Researcher: The target is an aspartyl/asparaginyl beta-hydroxylase domain-containing protein from Herbaspirillum.

Target sequence: MPPFQYIASHLHLRPLEEHWQSIRDEYLQAAHRVVEWPEKDLHNGLWDVLGVHYPDQRMPGEMLCPVTHAIVRQIPGLFMAGFSVLRPGAMILPHRGAVEGVWRVHLGLICPPGAWLEVEGQRHVAREGKIVVFDDLRIHAAANQDDSDRVVLIVDVWKDGHSP

Starting minibinder: MIFEDLDLSDEAYVRLLSRRMDRLFREALRYARRRDDGDPQAAFLFHRLKPRFKRDLRILKEIGGGSEDYDILAAFRRELE

This is the structural model for those sequences.
């Protein structure tokens, strides 16, 4: 199975690409509210996050990013969503994710060309307004070798349309 | 897992994994307290740590490590379940 999939294989994700500029604008208004990604063994301290959605739990994005919150709630099988920020010099070490049965979706919001995601040795550079979908249980890594932030919206969706 | 790629004895691997789980547990407790005090960002951070801890615990049990002997792990199981 190829490591990266795109919108053509996941048409239910179309609202993300259709509304990406509104999502980026909300991120920019809330950018001061991001905090360090808590799995500190995975990175060099330059990876930040802001939570938008999680089942049965209030998230900061419900108040801070109501348009983004409404957009992700349209997605069938939504598990969680949050903004993911790689500062200049950020490194995320090779690892596997911890949740079985999800597709991880990245929507590009701020995408300098020197930032990349690598899944099983294959590299992807995010594009503003475009999604990439991958299985984060495959070994993956990331880095930002550019001089500006790389920002994506992470959306995890259940592969079977519902939690196991 | 990064250290899963190292050529380690089972005993060394158990020690490294247990140390990571101890760190994850302490941080998860801090976030859980802040969540209970009404901080929704702490709730999100807790939910990023919880699946990692559960996966590490499962791996430790599979290799026969000391997860049954940790008082910290027993307390954390209630929060995870």
């Amino acid at each position: 199975m190829p490591p990266f999939q795109y919108i053509a294989s996941h048409l239910h994700l179309r609202p993300l690409e259709e509304h990406w500029q509104s999502i980026r604008d909300e991120y920019l208004q809330a950018a001061h509210r991001v905090v360090e990604w808590p799995e500190k063994d995975l990175h060099n301290g330059l990876w930040d996050v802001l939570g938008v959605h999680y089942p049965d739990q209030r998230m900061p994005g419900e108040m801070l990013c109501p348009v983004t919150h409404a957009i992700v709630r349209q997605i069938p099988g939504l598990f969680m969503a949050g903004f993911s920020v790689l500062r200049p010099g950020a490194m995320i070490l090779p690892h596997r994710g911890a949740v079985e049965g999800v597709w991880r979706v990245h929507l590009g919001l701020i995408c300098p060309p020197g930032a990349w995601l690598e899944v099983e040795g294959q590299r992807h550079v995010a594009r503003e307004g475009k999604i990439v979908v991958f299985d984060d249980l495959r070994i993956h890594a990331a880095a930002n070798q550019d001089d500006s932030d790389r920002v994506v919206l992470i959306v995890d969706v259940w592969k079977d349309g519902h939690s196991p | 897992m990064i250290f899963e790629d190292l050529d380690l004895s089972d005993e060394a691997y158990v020690r490294l994994l247990s140390r990571r789980m101890d760190r994850l547990f302490r941080e998860a407790l801090r976030y859980a307290r802040r969540r209970d005090d009404g901080d929704p960002q702490a709730a999100f951070l807790f939910h990023r740590l919880k699946p990692r801890f559960k996966r590490d615990l499962r791996i430790l049990k599979e290799i026969g490590g000391g997860s049954e002997d940790y008082d910290i792990l027993a307390a954390f199981r209630r929060e995870l379940e």

Modeller: All the structures and binding outcomes here are computed predictions, not measurements.

Researcher: The first step makes Ile2Phe and Arg20Phe in the binder. Loop residue Ile2 rests on target Leu93, and Arg20, in helix 1, grazes target Asp41. Does affinity rise or fall?

Modeller: Predicted affinity falls sharply. Phe2 only brushes target Pro94. Phe20 lies against target Asp41, whose salt bridge shifts from binder Arg23 to Arg52. Either ring could be responsible.

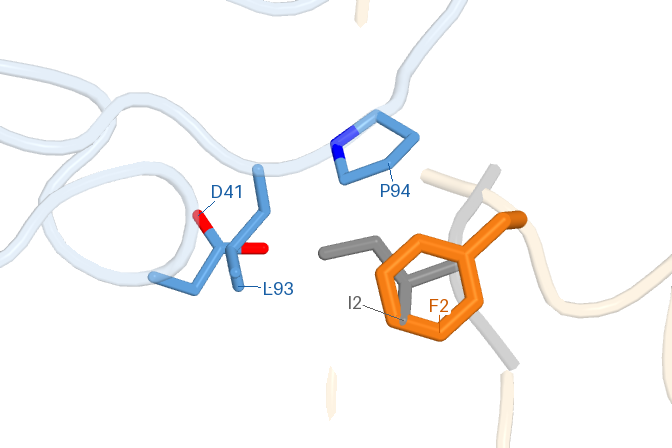
Ile2Phe near target Leu93 and Pro94, with the old side chain gray, the new one orange and target residues blue. Throughout, dashed lines are the polar contacts of just the one model drawn; a bond that most other predictions lack is treated as absent in the text.

Researcher: In binder helix 2, Leu45 touches target Val35 and Pro38, and Arg55 touches target Ala98. Are Leu45Asn and Arg55Ala likely to strengthen binding?

Modeller: No, they are predicted to weaken it greatly, leaving no reliable binding mode. Lost packing at either site might explain it.

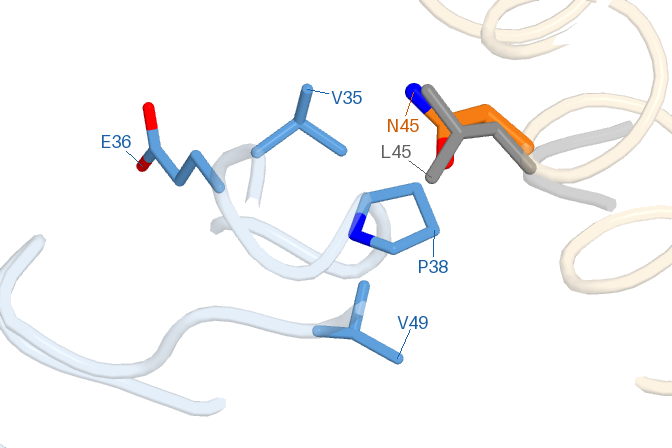
Leu45Asn beside target Val35 and Pro38.

Researcher: Next come Ile2Trp, Pro40Phe and Gln41Val. Ile2 meets target Leu93. In helix 2, Pro40 meets target Met59 and Pro60, while Gln41 fits against target Val35, Leu50 and Pro60 and hydrogen-bonds to the Val49 and Gly51 backbone. Where does this variant stand?

Modeller: Far behind the start in predicted binding, with no dependable placement. Valine cannot make glutamine's side-chain hydrogen bonds, though the bulky rings may also interfere.

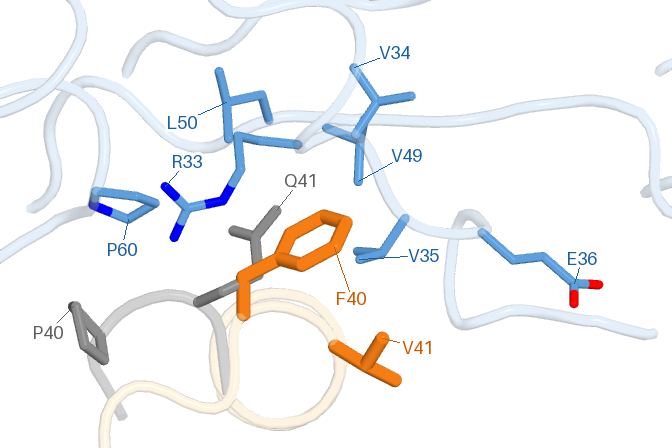
Pro40Phe and Gln41Val overlaid on the earlier pose, near target Val35, Val49, Leu50 and Pro60.

Researcher: Binder Arg48, in helix 2, contacts target Trp37, Pro38 and Met80, near the target's positive Arg104. What does Arg48Tyr do to engagement?

Modeller: Predicted engagement hardly changes, so the start remains the parent sequence. Tyrosine adds target Val49, but binder Pro40 loses its packing, perhaps cancelling the benefit.

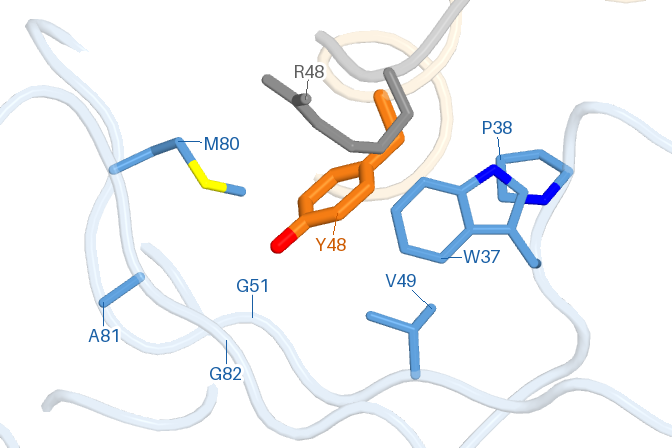
Arg48Tyr among target Trp37, Pro38, Val49 and Met80.

Researcher: Do Ile2Pro and Leu45Asn, replacing residues that touch target Leu93, Val35 and Pro38, make a stronger partner?

Modeller: Yes, a stronger one in the prediction, and it becomes the parent sequence. Pro2 meets target Pro94, Asn45 keeps target Pro38, and binder Asp5 gains a salt bridge to target Arg96. Proline may steady the loop. Since Asn45 is tolerated here, Arg55Ala looks the likelier cause of the earlier loss.

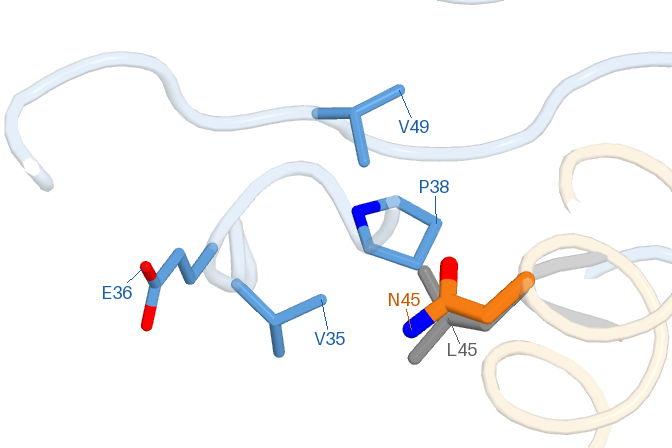
Leu45Asn with target Val35, Glu36, Pro38 and Val49.

Researcher: Binder Pro40 sits against target Met59 and Pro60. Does Pro40Glu gain or lose affinity?

Modeller: It loses much of its predicted affinity and finds no settled position. A charge probably suits this nonpolar patch poorly, and proline may help start the helix.

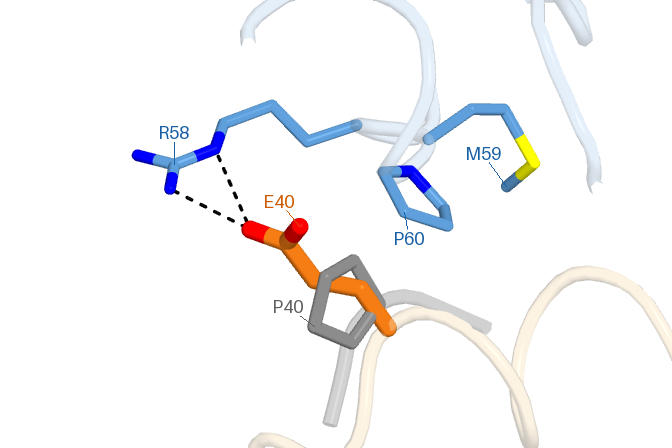
Pro40Glu beside target Arg58, Met59 and Pro60.

Researcher: Binder loop residue Glu4 has no lasting target contact. Is Glu4Asp likely to strengthen binding?

Modeller: No, it is predicted to be neutral and is not kept. Asp4 hydrogen-bonds to the target's Arg96 backbone while binder Pro2 leaves target Pro94, possibly an even trade.

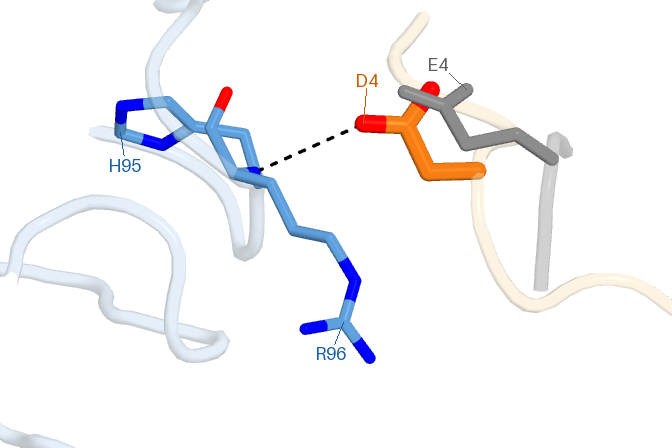
Glu4Asp near target His95 and Arg96.

Researcher: Pro51, in binder helix 2, touches target Ala98 and Val99. Where does Pro51Asn stand against the parent sequence?

Modeller: Ahead in predicted binding, so it is carried forward. Asn51 keeps Val99, binder Arg48 pairs with target Glu39, and binder Arg55 hydrogen-bonds to the target's Gly97 backbone. Removing a mid-helix proline may let these neighbours align better.

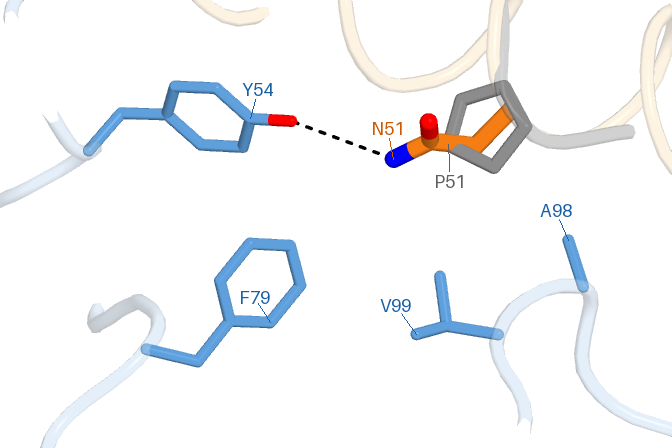
Pro51Asn among target Tyr54, Ala98 and Val99.

Researcher: In helix 2, Phe44 nestles among target Val49, Gly51, Met59 and Met80. Binder Arg55 contacts target Gly97 and Ala98 and pairs with Glu100. What follows from Phe44Leu with Arg55Ile?

Modeller: Much weaker predicted engagement, with no trustworthy arrangement. Leucine may underfill the pocket, and isoleucine cannot form the salt bridge.

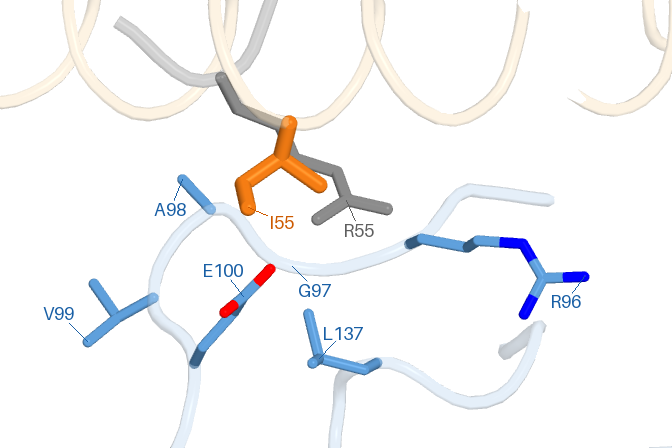
Arg55Ile near target Gly97, Ala98 and Glu100.

Researcher: Binder Arg20 skims target Asp41, and binder Arg58, in helix 2, pairs with target Glu100. Do Arg20His and Arg58Tyr make a stronger partner?

Modeller: No, a far weaker one is predicted, and its placement is uncertain. Removing positive charges that face acidic residues is a plausible cause.

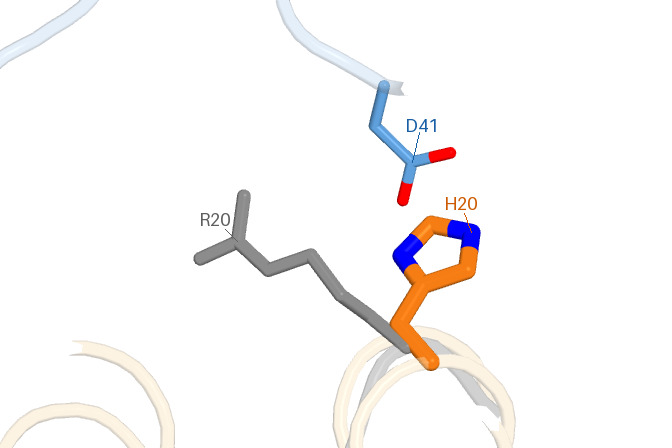
Arg20His overlaid on the earlier pose, beside target Asp41.

Researcher: Binder Gln41 holds target Val35, Leu50, Pro60 and the Gly51 backbone. Leu49, further along helix 2, touches target Pro38 and Glu39. How does affinity respond to Gln41Gly with Leu49Met?

Modeller: Computed affinity drops steeply, and no clear complex emerges. Glycine removes the side chain and may loosen the helix, though methionine could also fit poorly.

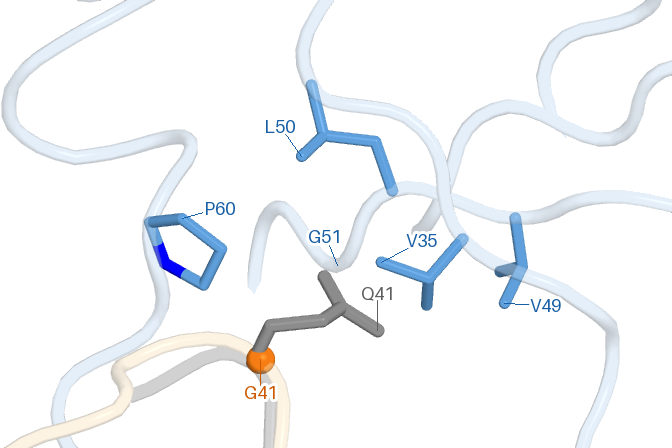
Gln41Gly overlaid on the earlier pose, near target Val35, Leu50, Gly51 and Pro60.

Researcher: Is Leu49Phe alone, at that contact with target Pro38 and Glu39, likely to strengthen binding?

Modeller: No, modelled binding is far weaker, without a reliable pose. The ring is probably too bulky for leucine's spot.

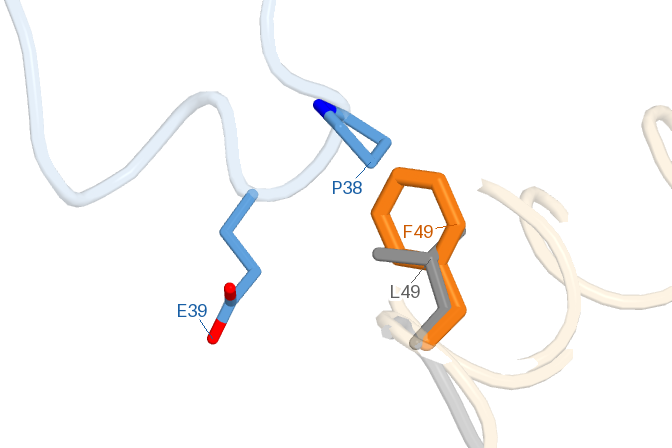
Leu49Phe overlaid on the earlier pose, beside target Pro38 and Glu39.

Researcher: Arg52, in binder helix 2, pairs with target Glu39 and contacts the target's Ala98 and Arg96 backbone. Binder Arg55 pairs with target Glu100. Where do Arg52Glu and Arg55Ile leave the design?

Modeller: Far behind the parent sequence in predicted binding, with no convincing fit. Neither salt bridge can form, and Glu52 probably repels target Glu39.

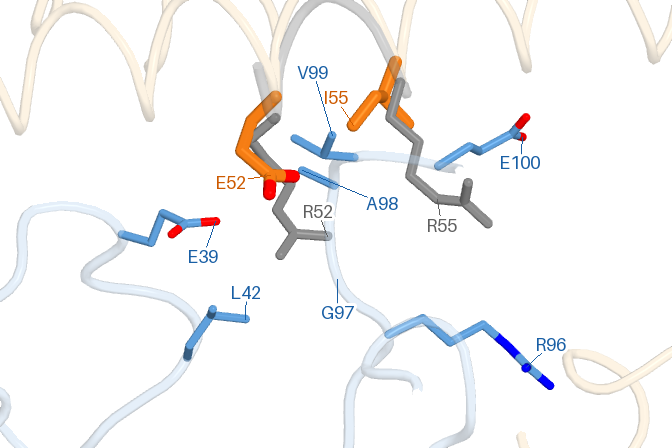
Arg52Glu and Arg55Ile overlaid on the earlier pose, near target Glu39, Arg96 and Glu100.

Researcher: Binder Phe44 occupies the pocket by target Met59 and Met80, and Asn51 touches target Val99. Predict the consequence of Phe44His with Asn51Ala.

Modeller: Much weaker engagement is expected, with the binding geometry unresolved. Polar histidine may suit that greasy pocket badly, but its effect cannot be separated from alanine's.

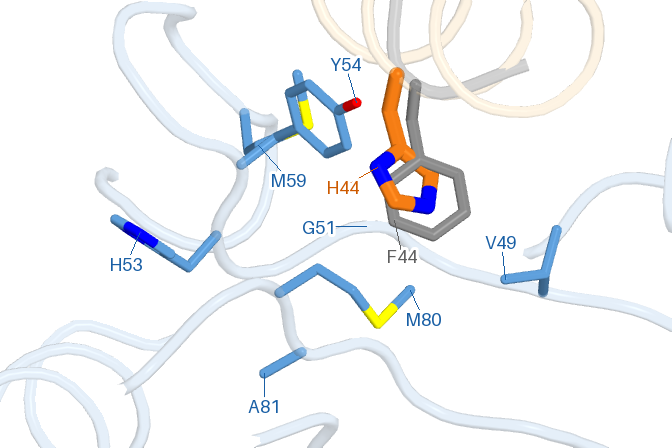
Phe44His overlaid on the earlier pose, among target Val49, Gly51, Met59 and Met80.

Researcher: Binder Asp5 pairs with target Arg96. In helix 1, Arg23 pairs with target Asp41, and Tyr31 leans on target Pro38. Do Asp5Tyr, Arg23His and Tyr31His give a stronger partner?

Modeller: No, a much weaker one by prediction, with no secure placement. Giving up salt bridges and shrinking the ring could each contribute.

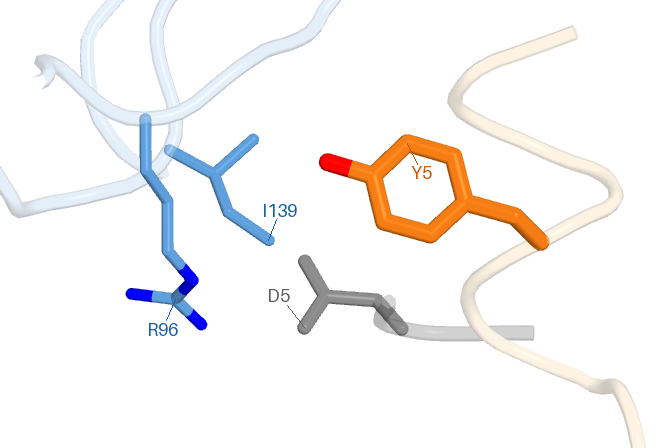
Asp5Tyr overlaid on the earlier pose, near target Arg96 and Ile139.

Researcher: Neither Phe46 in binder helix 2 nor Arg77 in helix 3 steadily touches the target. Do Phe46Tyr and Arg77Glu gain or lose affinity?

Modeller: They gain predicted affinity, and both join the parent sequence. The new residues make no lasting target contact either, so the interface does not explain the gain.

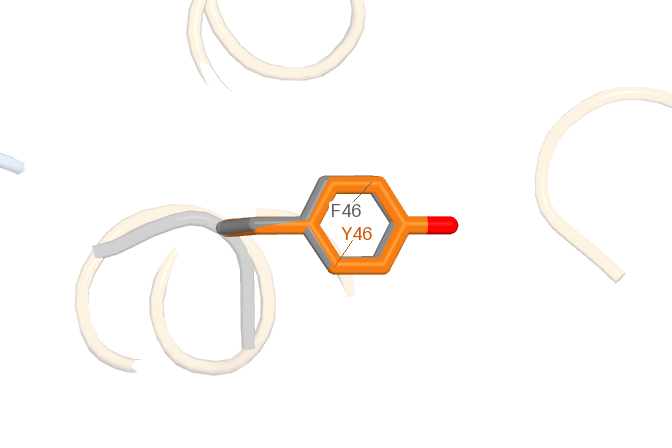
Phe46Tyr, with no target residue close enough to draw.

Researcher: Asp5Phe and Leu49Gly replace the binder's partner for target Arg96 and its contact with target Pro38 and Glu39. Is stronger binding likely?

Modeller: No, predicted binding weakens greatly, and the pose is undefined. The lost charge, lost packing or a floppier helix may be responsible.

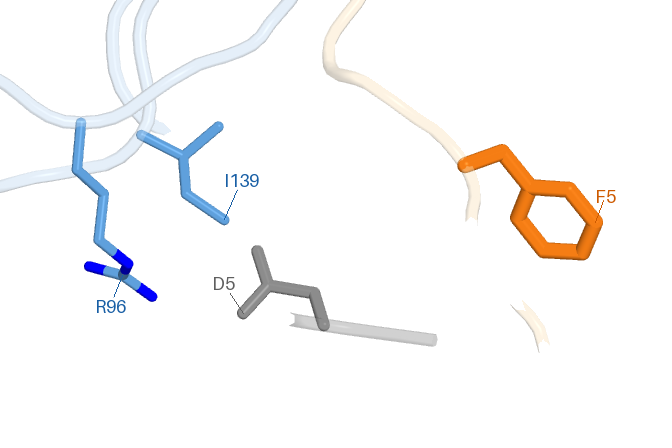
Asp5Phe overlaid on the earlier pose, near target Arg96 and Ile139.

Researcher: Ala12, in binder helix 1, has no steady contact, and Arg20 grazes target Asp41. Binder Arg48 touches target Trp37 and Pro38 and pairs with Glu39, still near Arg104. Where does the step making Ala12Glu, Arg20Leu and Arg48Ile stand?

Modeller: Ahead in predicted binding, and all three are kept. Ile48 lies against target Trp37, Pro38 and Glu39, Leu20 meets target Asp41, and Glu12 stays free. Binder Arg52 gains a salt bridge to target Asp41, and binder Glu4 replaces Asp5 opposite target Arg96. Relieving repulsion from target Arg104 may help, though Arg48Tyr also removed that charge without a gain.

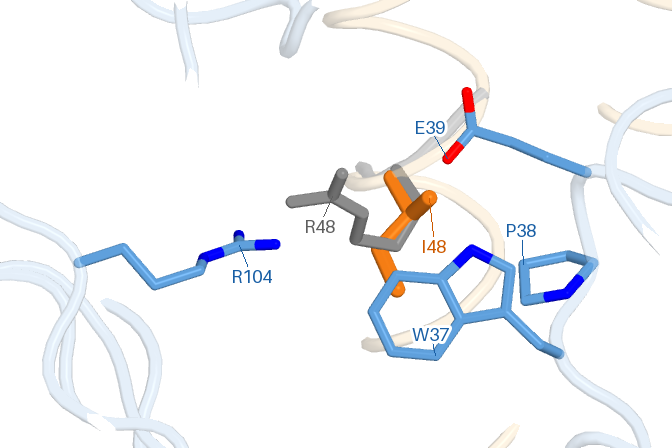
Arg48Ile among target Trp37, Pro38, Glu39 and Arg104.

Researcher: Which design is best overall?

Modeller: This one, far ahead of the start in predicted binding. It carries Ile2Pro, Ala12Glu, Arg20Leu, Leu45Asn, Phe46Tyr, Arg48Ile, Pro51Asn and Arg77Glu.

Final sequence: MPFEDLDLSDEEYVRLLSRLMDRLFREALRYARRRDDGDPQAAFNYHILKNRFKRDLRILKEIGGGSEDYDILAAFERELE

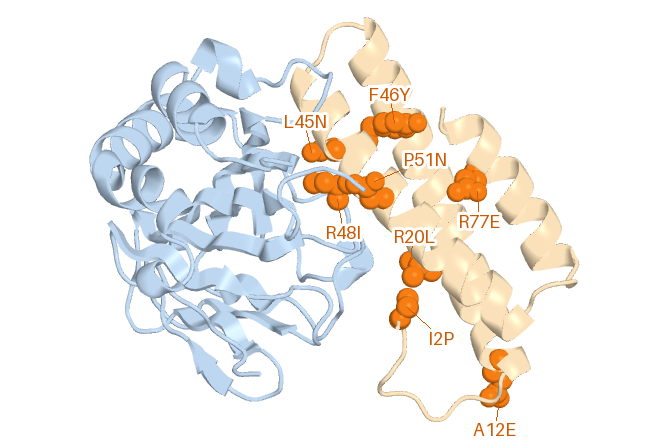
The final complex, with the target pale blue, the binder pale orange and the mutated side chains as orange spheres.

Researcher: What does this target want from a binder?

Modeller: The predictions favor an interface carried by binder helix 2. Pro40 and Phe44 cover the nonpolar patch around target Met59, Gln41 hydrogen-bonds to the target backbone, and aliphatic Ile48 and Leu49 meet target Pro38. Asparagine is preferred to proline at binder position 51.

They also favor arginines at binder positions 52 and 55, facing the target's acidic Glu39 and Asp41 and its loop from Arg96 to Glu100, plus an acidic binder loop residue near Arg96.

They disfavor glutamate at binder position 40 and phenylalanine at 49, each tested alone. Shrinking Gln41 or Phe44, or removing the binder's Arg52, Arg55 or Arg58, also looks risky, although that evidence comes only from combined mutations.